A seminar walk through a minibinder design run against a DUF5655 domain-containing protein

Our target was a DUF5655 domain-containing protein from an unclassified member of the Euryarchaeota.

The target's sequence: MTAWKRAGREPRQLINEWLASLQRVAAERGDHVVMRVNRNWIAFRSENQRRAFAEIRPTRYRVEVFILPERRSLSDPAGIARPSPRTQGWNWFRTKFHVVGNGHGKAALSLIRQSYTSPSVRTSRSRMRTKGRQSRLETAVSRDGGIVDEDDK

The minibinder we started from, our first baseline: MSEEEYKEAFLEYLDEFLEKFAKRKGLSDETKRKLRAITFKQFLARISGNYDVEFSPEEEKLMEIFEADPEFMEEMQDFFEDFNEEFAEEE

Co-folded model of the target and the binder:
Amino acid sequence: MTAWKRAGREPRQLINEWLASLQRVAAERGDHVVMRVNRNWIAFRSENQRRAFAEIRPTRYRVEVFILPERRSLSDPAGIARPSPRTQGWNWFRTKFHVVGNGHGKAALSLIRQSYTSPSVRTSRSRMRTKGRQSRLETAVSRDGGIVDEDDK
Amino acid sequence: MSEEEYKEAFLEYLDEFLEKFAKRKGLSDETKRKLRAITFKQFLARISGNYDVEFSPEEEKLMEIFEADPEFMEEMQDFFEDFNEEFAEEE
């Protein structure tokens, strides 16, 4: 059973409306946004960016959404965004929110759209930190089968 | 496919990814095993929707290190997207 089959009628309508809006935005940028249905969630994916920018977990009445940007970088006048749990992937999607019924459907779309237009997290982090972190990573982990974990108290 | 088979498939794909990544980066078998455990815990949290998961202090150290590595983060994202596409189900 897929995530789409678990969705109730109102969540399905909302997700379809979000997708249609994002596809119009993407077309203006020469891009395609597609919906990928997985076993436990739905992804909105940009073909040009080669990334999912939203993960959506519908239930019968409610839609939980995870998006890329940190909450503090978002415009959220409705105040629905929250930090994602650290356990949500490798801290990949930084913000979450939920929608029950049609209450905050437009606010949710605005947040998802901000994720779609955000700079790539990979690009931003890679440019700013590659030399220092990569060197430290290779020293700390790649040359030692767990060395430094011991005796540094 | 059953949920158990889905989890086993994830681990098989993850093992292949981690083997290649660890060999290229010179990571120890111990570090590889810890990355595997961390990633699988996160996967289980995602598929259940229950994010109340505990990590050991050692796992948290590795999470901080690898979350700060842009190459790892990019390749891990590609891995997840590849896995998700392979096991995506169209209606």
């Amino acid at each position: 059973m897929t995530a789409w089959k678990r969705a109730g009628r109102e969540p399905r309508q909302l997700i379809n409306e979000w997708l249609a809006s994002l596809q119009r935005v993407a077309a203006e940028r020469g891009d395609h946004v597609v919906m990928r249905v997985n076993r436990n969630w739905i992804a909105f994916r940009s073909e040009n960016q080669r990334r999912a920018f939203a993960e959506i977990r519908p239930t019968r009445y409610r839609v939980e959404v995870f998006i890329l940007p940190e909450r503090r970088s978002l415009s959220d006048p409705a105040g629905i965004a929250r930090p994602s749990p650290r356990t949500q992937g490798w801290n990949w999607f930084r913000t979450k929110f939920h929608v029950v019924g049609n209450g905050h459907g437009k606010a949710a779309l605005s947040l998802i759209r901000q994720s779609y237009t955000s700079p790539s997290v990979r690009t931003s982090r890679s440019r700013m930190r590659t030399k220092g972190r990569q060197s430290r990573l290779e020293t700390a982990v790649s040359r030692d089968g767990g060395i430094v974990d011991e005796d540094d108290k | 496919m059953s949920e158990e088979e889905y989890k086993e498939a994830f681990l098989e794909y993850l093992d292949e990814f981690l083997e290649k990544f660890a060999k290229r980066k010179g990571l120890s078998d111990e570090t590889k095993r810890k990355l595997r455990a961390i990633t699988f815990k996160q996967f289980l949290a995602r598929i259940s929707g229950n994010y109340d998961v505990e990590f050991s202090p050692e796992e948290e150290k590795l999470m901080e290190i690898f979350e700060a590595d842009p190459e790892f983060m990019e390749e891990m994202q590609d891995f997840f997207e590849d896995f998700n596409e392979e096991f995506a189900e169209e209606e």

Every structure and every effect on binding described here came from a computer model; they are reasonable guesses, and nothing was measured.

The first candidate carried E58L/E74M. Predicted affinity for the target after E58L/E74M: unchanged, so the baseline stayed as it was. E58, on the binder's third helix, had only grazed the target's D149, and the leucine made no lasting contact at all. E74, on the fourth helix, lay against the target's R122, and methionine lay there too, though the modelled pose moved a little. My inference is that contact with R122 at position 74 did not depend on a charge, since methionine's long, flexible chain kept it.

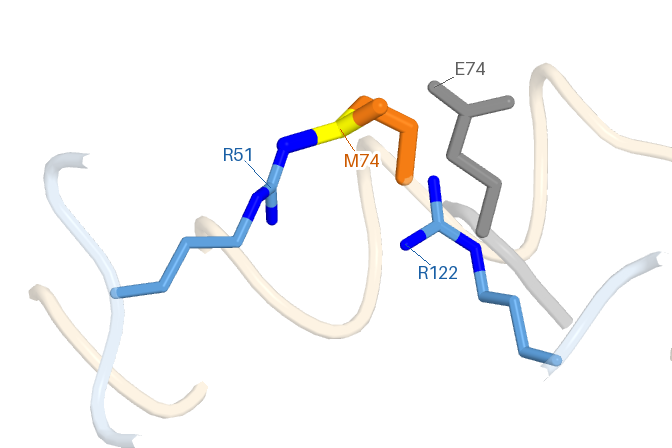
Close-up of E74M with the target's R51 and R122; the old side chain is gray, the new one orange and the target's residues blue. In every panel, a dashed line is a polar contact in that particular model; some don't hold up in repeat predictions, and the text doesn't count them.

Next came T39S/E67D. Basically, T39S/E67D was predicted to push binding nowhere, and the baseline was kept. On helix 2, T39 hydrogen-bonded to the target's W90, and serine, which also has a hydroxyl, did the same. On helix 3, E67 had paired its charge with the target's R86 while resting on W90. Aspartate, one carbon shorter, kept W90 but lost the salt bridge. Elsewhere, the binder's I47 and F80 gained contact with the target's W41, while N84 lost W41 and E85 lost R36. Perhaps these small gains and losses cancelled.

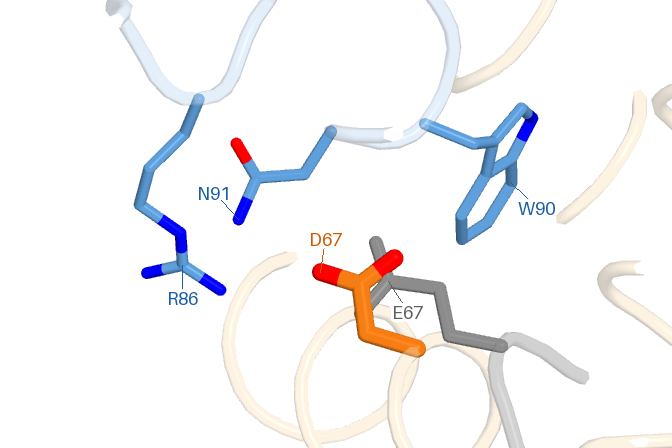
Close-up of E67D with the target's R86, W90 and N91.

The following candidate changed the same helix 3 position differently, with E67L/F72Y. Change: E67L/F72Y. Expected effect on the binder's hold on the target: looser, so the baseline stood. Leucine at 67 gave up both the salt bridge with the target's R86 and the contact with W90, and touched N91 instead. On helix 4, F72 had rested on W90, whereas the tyrosine found no steady partner. The pose shifted, and the binder's L35, I38 and T39 all let go of W90, although R46 moved onto it. A likely reason is that leucine has no charge to offer R86, but the two mutations came together and can't be separated.

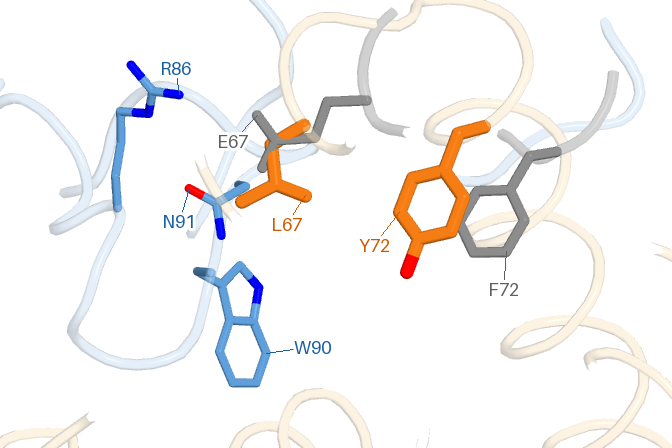
Close-up of E67L and F72Y with the target's R86, W90 and N91.

Then we had E74D/Q77A, both on helix 4. The predicted effect of E74D/Q77A on binding was neutral, and the baseline did not change. Aspartate at 74 still lay against the target's R122. Q77 had touched the target's W92 and R122 and hydrogen-bonded to R122; alanine has no polar group for that bond, yet it still touched both residues. The pose shifted slightly. The hydrogen bond from Q77 probably contributed little in this setting.

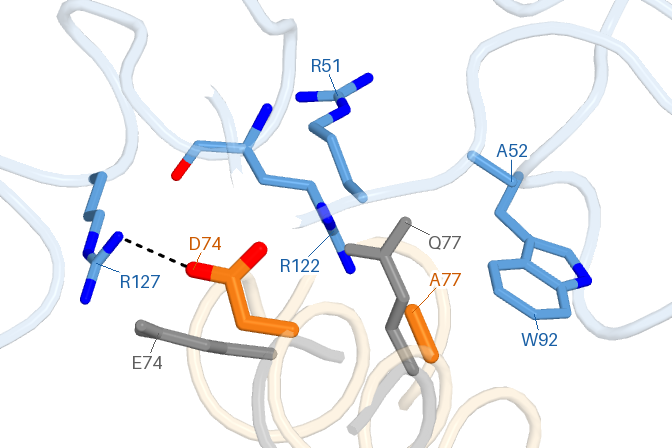
Close-up of E74D and Q77A with the target's R51, A52, W92, R122 and R127.

The next candidate was L35W/A68E. After L35W/A68E, the binder was predicted to bind more loosely, so we went on from the same baseline. L35, on helix 2, had sat against the target's W90, and the much larger tryptophan held no steady contact. On helix 3, A68 had touched nothing, and glutamate only brushed the target's R136. The pose moved: the binder's I38 and T39 lost W90 and Y51 lost T87, while R46 gained W90, and E67 and M73 gained N91. Tryptophan was probably too bulky for leucine's place, though A68E may have played a part.

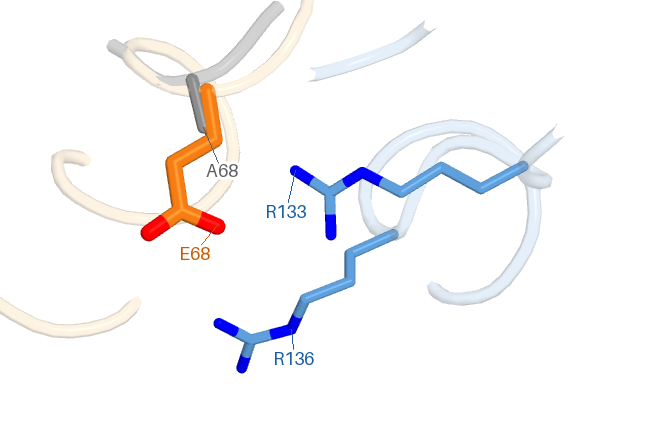
Close-up of A68E with the target's R133 and R136.

After that came a single mutation on helix 4, E81D. Grafting E81D onto the baseline was predicted to leave its grip on the target unchanged, and it was not carried forward. E81 had formed a salt bridge with the target's R45, touched R51 and hydrogen-bonded to the backbone of A52. Aspartate kept only the salt bridge. As the pose shifted, the binder's E85 also paired with R45, and I47 reached W41. Presumably the negative charge beside R45 mattered more than the exact length of the side chain carrying it.

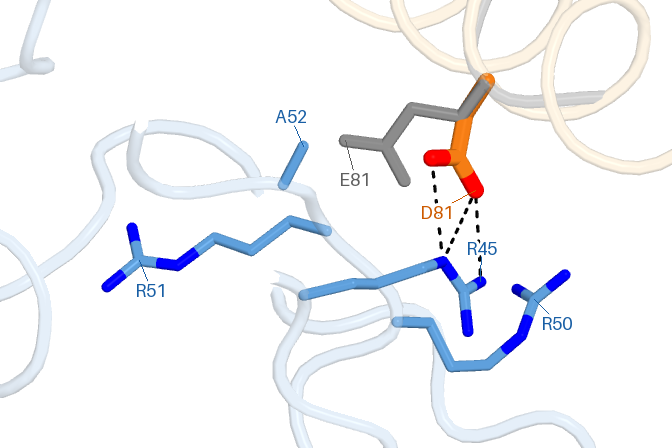
Close-up of E81D with the target's R45, R50, R51 and A52, the old binder laid onto the new pose.

Another single mutation followed on helix 3, F66L. Predicted affinity for the target after F66L: unchanged, so phenylalanine stayed in the baseline. It had touched the target's W90, L137 and V141, and leucine kept only W90. Both side chains are nonpolar, which may be all that W90 asks for here, and the contacts with L137 and V141 seem to have added little.

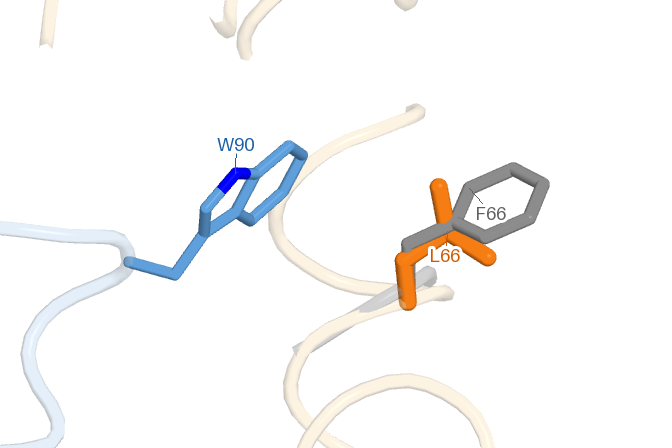
Close-up of F66L with the target's W90, the old binder laid onto the new pose.

We then looked at E30D/M76V. Basically, E30D/M76V was predicted to push binding nowhere, and the baseline remained. Position 30, on helix 2, touched nothing on the target before or after. On helix 4, M76 had rested on the target's W90; valine did so too and also reached W92. Elsewhere, the binder's E85 lost its contact with R36. Swapping one nonpolar side chain for another against a tryptophan is a mild change, which probably explains the result.

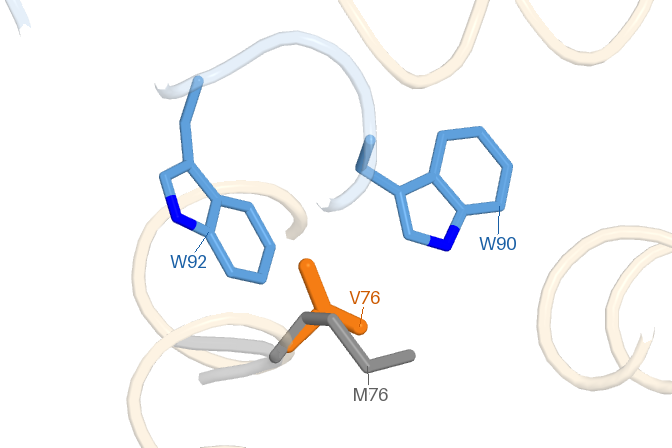
Close-up of M76V with the target's W90 and W92.

The next candidate combined T39S with M73R. Change: T39S/M73R. Expected effect on the binder's hold on the target: tighter, and this pair became the new baseline. Serine at 39 again kept the hydrogen bond to the target's W90. On helix 4, M73 had lain on W90 and W92; in the new pose, the backbone of R73 hydrogen-bonded to W92, while its side chain came near R94, a like charge. The binder's R46 also bonded to the backbone of Q88, F55 reached R86 and E67 reached N91, while E85 lost R36. Since T39S had appeared earlier in a neutral pair, M73R is the likelier source of the gain, though no trial isolated it. The contacts don't fully explain why it helped.

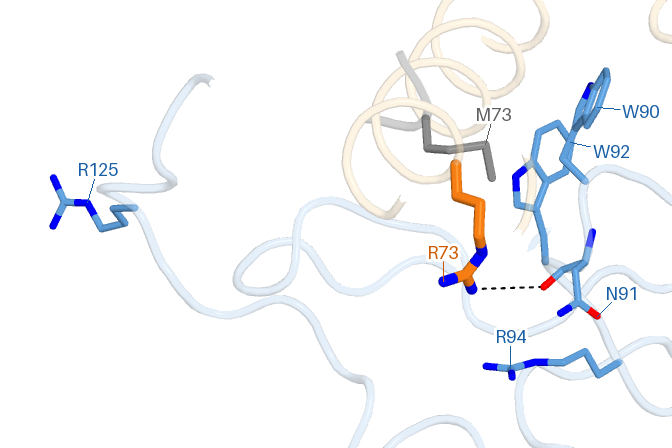
Close-up of M73R with the target's W90, N91, W92, R94 and R125.

On that baseline we placed S2Y/L35Y. The predicted effect of S2Y/L35Y on binding was strongly detrimental, and the baseline held. Position 2, in the leading loop, touched nothing either way. At 35, leucine had rested on the target's W90, and tyrosine only grazed N91. The pose shifted, and the binder's I38 lost W90 while Q42 lost T87 and its bond to the backbone of G89. New contacts from I47 to N40, Q77 to A52 and F80 to W41 did not make up for that. Tyrosine, like tryptophan before it, was probably too large here.

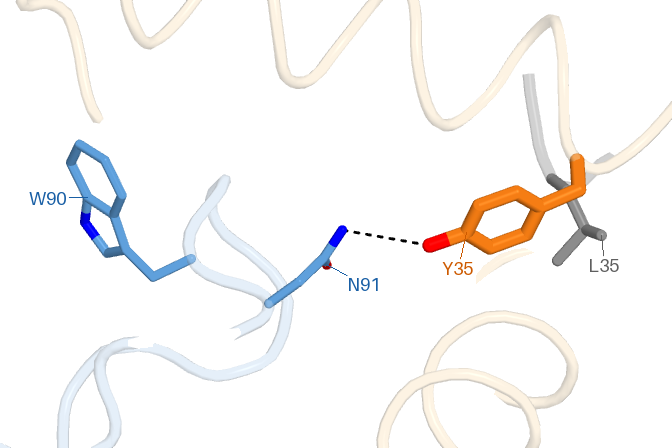
Close-up of L35Y with the target's W90 and N91.

A single mutation came next, E85F, near the end of helix 4. After E85F, the binder was predicted to bind tighter, and phenylalanine joined the baseline. E85 had formed a salt bridge with the target's R36. Phenylalanine gave that up and lay across R36 and N38, while the binder's E81 took over the charge pairing with R36. K25 came to rest on L137, with the like charge of R133 close by. My inference is that the broad aromatic ring offered more contact here than the single charge pair it replaced. Nothing else changed in sequence, so the predicted gain belongs to this mutation.

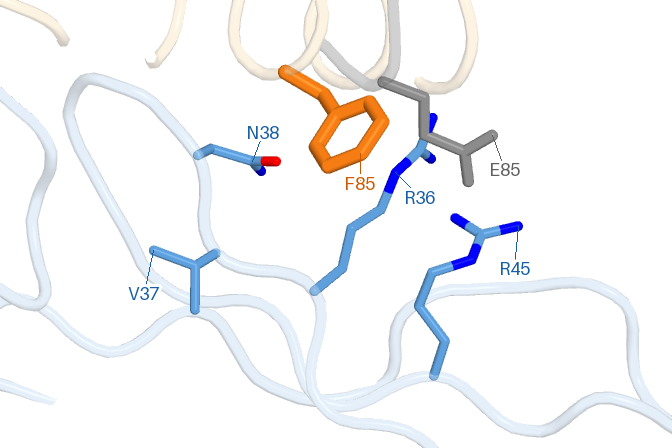
Close-up of E85F with the target's R36, V37, N38 and R45.

Then came Q42I/F55M. Grafting Q42I/F55M onto the baseline was predicted to improve its grip on the target, and both mutations were carried forward. On helix 2, Q42 had touched the target's G89 and W90 and hydrogen-bonded to W90; isoleucine lost the bond but kept both contacts. In a loop, M55 rested on T87 just as F55 had. The binder's R46 gained a hydrogen bond to Q88 but came near R57, a like charge, while K25 moved away from R133 and L137, and I65 lost D144. A nonpolar side chain probably suits the face of W90, but the two mutations were never tested apart.

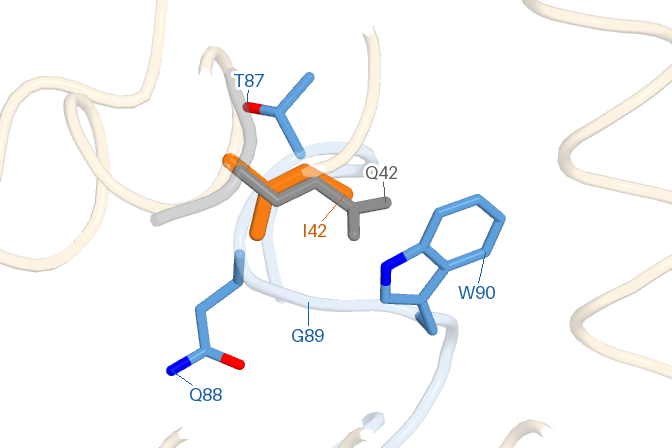
Close-up of Q42I with the target's T87, Q88, G89 and W90.

The next candidate was M63K/Q77F. Predicted affinity for the target after M63K/Q77F: improved, and the pair entered the baseline. On helix 3, M63 had lain on the target's R86 and W90. Lysine stayed on both and added hydrogen bonds to the backbones of R86 and G89, despite sitting near R86's like charge. On helix 4, Q77 had touched only W92, whereas phenylalanine spread over R51, A52, W92 and F93. The pose shifted: Y51 bonded to R57 and R73 reached N91, while Y6 lost R39 and R46 lost its side-chain bond to Q88. The larger aromatic surface at 77 may have helped, but lysine's share is unknown.

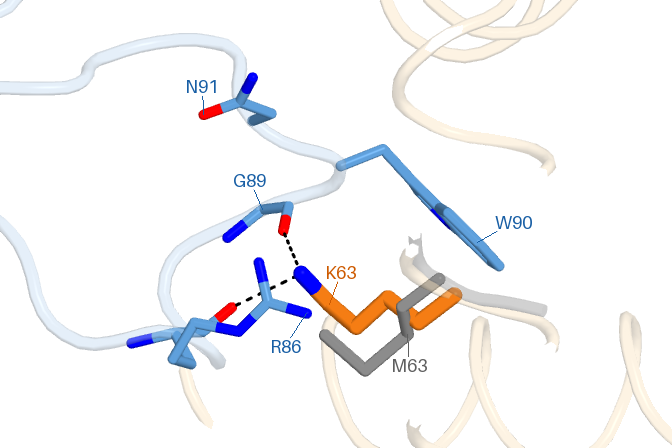
Close-up of M63K with the target's R86, G89, W90 and N91.

We followed with M1L/E90Q, at the two ends of the chain. Basically, M1L/E90Q was predicted to push binding nowhere, and the baseline was left alone. M1 had only skimmed the target's R39, and so did leucine; position 90 touched nothing in either version. The pose moved a little, with the binder's A88 gaining N38 and K63 losing its contact with R86. Both ends sat at the fringe of the interface, which probably explains how little changed.

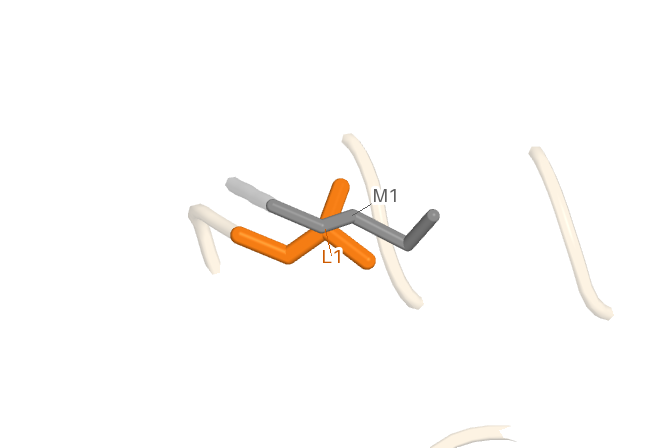
Close-up of M1L, with no target residue close enough to be drawn.

Next was E74Q/F80R, both on helix 4. Change: E74Q/F80R. Expected effect on the binder's hold on the target: much looser, so neither was kept. In this baseline, E74 paired with the target's R51; glutamine, being uncharged, lost that and lay on R122. F80 had rested on W92; arginine stayed there and formed a salt bridge with E55. Nearby, though, the binder's L35 and S39 lost W90 and R46 lost W92, while M1 and Y6 gained R39 and I47 gained N40. Replacing an aromatic ring with a charged chain beside W92 may have been the costlier change, but the pair leaves that open.

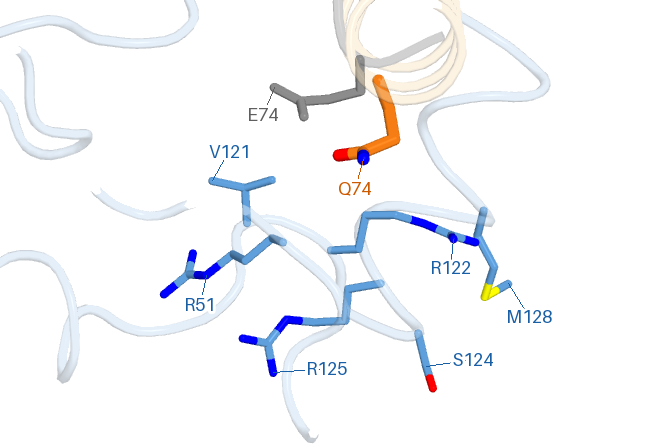
Close-up of E74Q with the target's R51, V121, R122, S124, R125 and M128.

The candidate after that was E67L/F80Y. The predicted effect of E67L/F80Y on binding was strongly detrimental, and the baseline stayed put. E67 had paired with the target's R86, bonded to the backbone of N91 and touched N91 and W90. Leucine kept only W90. Tyrosine at 80 stayed on W92 and added W90. Again the binder's L35 and S39 lost W90, and R46 traded its backbone bond with R57 for one with N40. Losing the negative charge near R86 is a plausible cause, since F80Y kept its main contact, but the two were not separated.

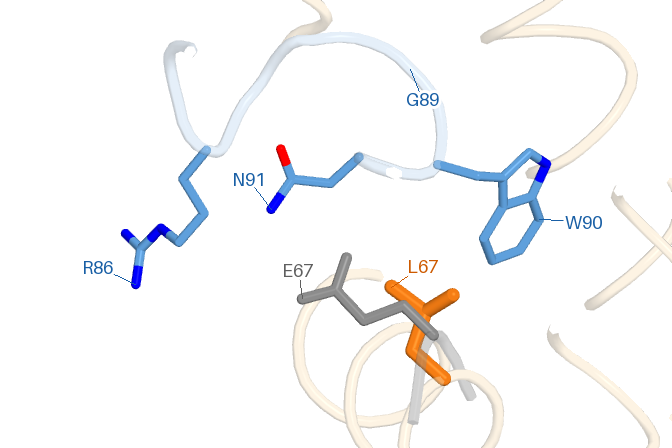
Close-up of E67L with the target's R86, G89, W90 and N91.

Then came E60P/F77L. After E60P/F77L, the binder was predicted to bind far more loosely, and the baseline was retained. On helix 3, E60 had formed a salt bridge with the target's R86, and proline made no steady contact. At 77, leucine kept W92 but lost R51, A52 and F93. The pose shifted, the binder's L35 and S39 let go of W90, and R46 lost its bond to the backbone of Q88, while I47 gained N40 and A88 gained N38. Proline tends to disrupt helices, a likely contributor, though the smaller side chain at 77 may share the blame.

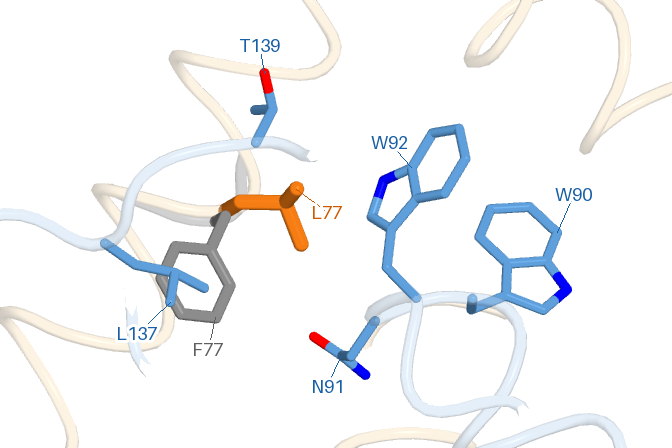
Close-up of F77L with the target's W90, N91, W92, L137 and T139, the old binder laid onto the new pose.

That leaves the candidate with M63K/Q77F as the overall best. It also carried T39S/M73R, E85F and Q42I/F55M, and it was predicted to bind far better than the starting design.

The best design: MSEEEYKEAFLEYLDEFLEKFAKRKGLSDETKRKLRAISFKIFLARISGNYDVEMSPEEEKLKEIFEADPEFREEMFDFFEDFNFEFAEEE

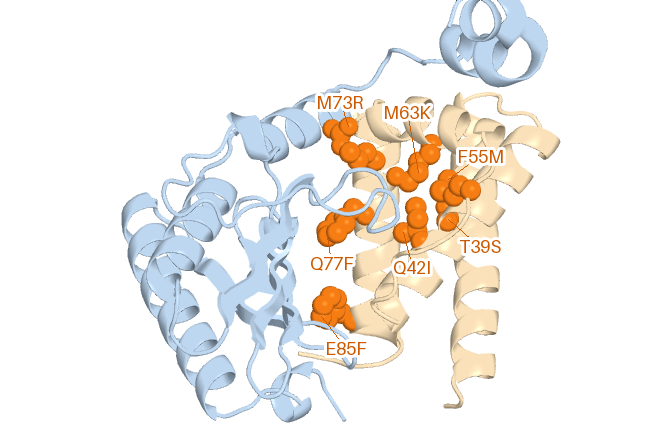
The whole final complex, with the target in pale blue, the binder in pale orange and the side chains that differ from the start as orange spheres.

So what does this target want from a binder? The predictions favor a nonpolar surface around the target's W90 and W92. Leucine suited position 35, and both larger aromatics tried there came with losses, each alongside another mutation. Isoleucine at 42 arrived in a favorable pair, while 66 and 76 seemed to accept other nonpolar side chains. Phenylalanine looks the safer choice at 72, 77 and 80, although every change at those positions was tested with a partner.

The target's many arginines favor acids in the right places. An acid at 67 seems wise near R86: aspartate was tolerated, and leucine appeared in two losing pairs. Either acid served at 81, near R45. Position 74 was forgiving early on, but became less certain once E74 paired with R51. At 60, glutamate faces R86, and proline is best avoided there.

Not every charge is worth keeping, though. At 85, phenylalanine over R36 and N38 was predicted to beat glutamate, the clearest single lesson here. Nor is every positive charge harmful: arginine at 73 and lysine at 63 both came with gains, perhaps helped by hydrogen bonds to the target, though neither was tested alone. Finally, R46 and Y51 make many of the modelled contacts, including R46's salt bridge with the target's E55. They were never varied, so their importance remains a reasonable guess.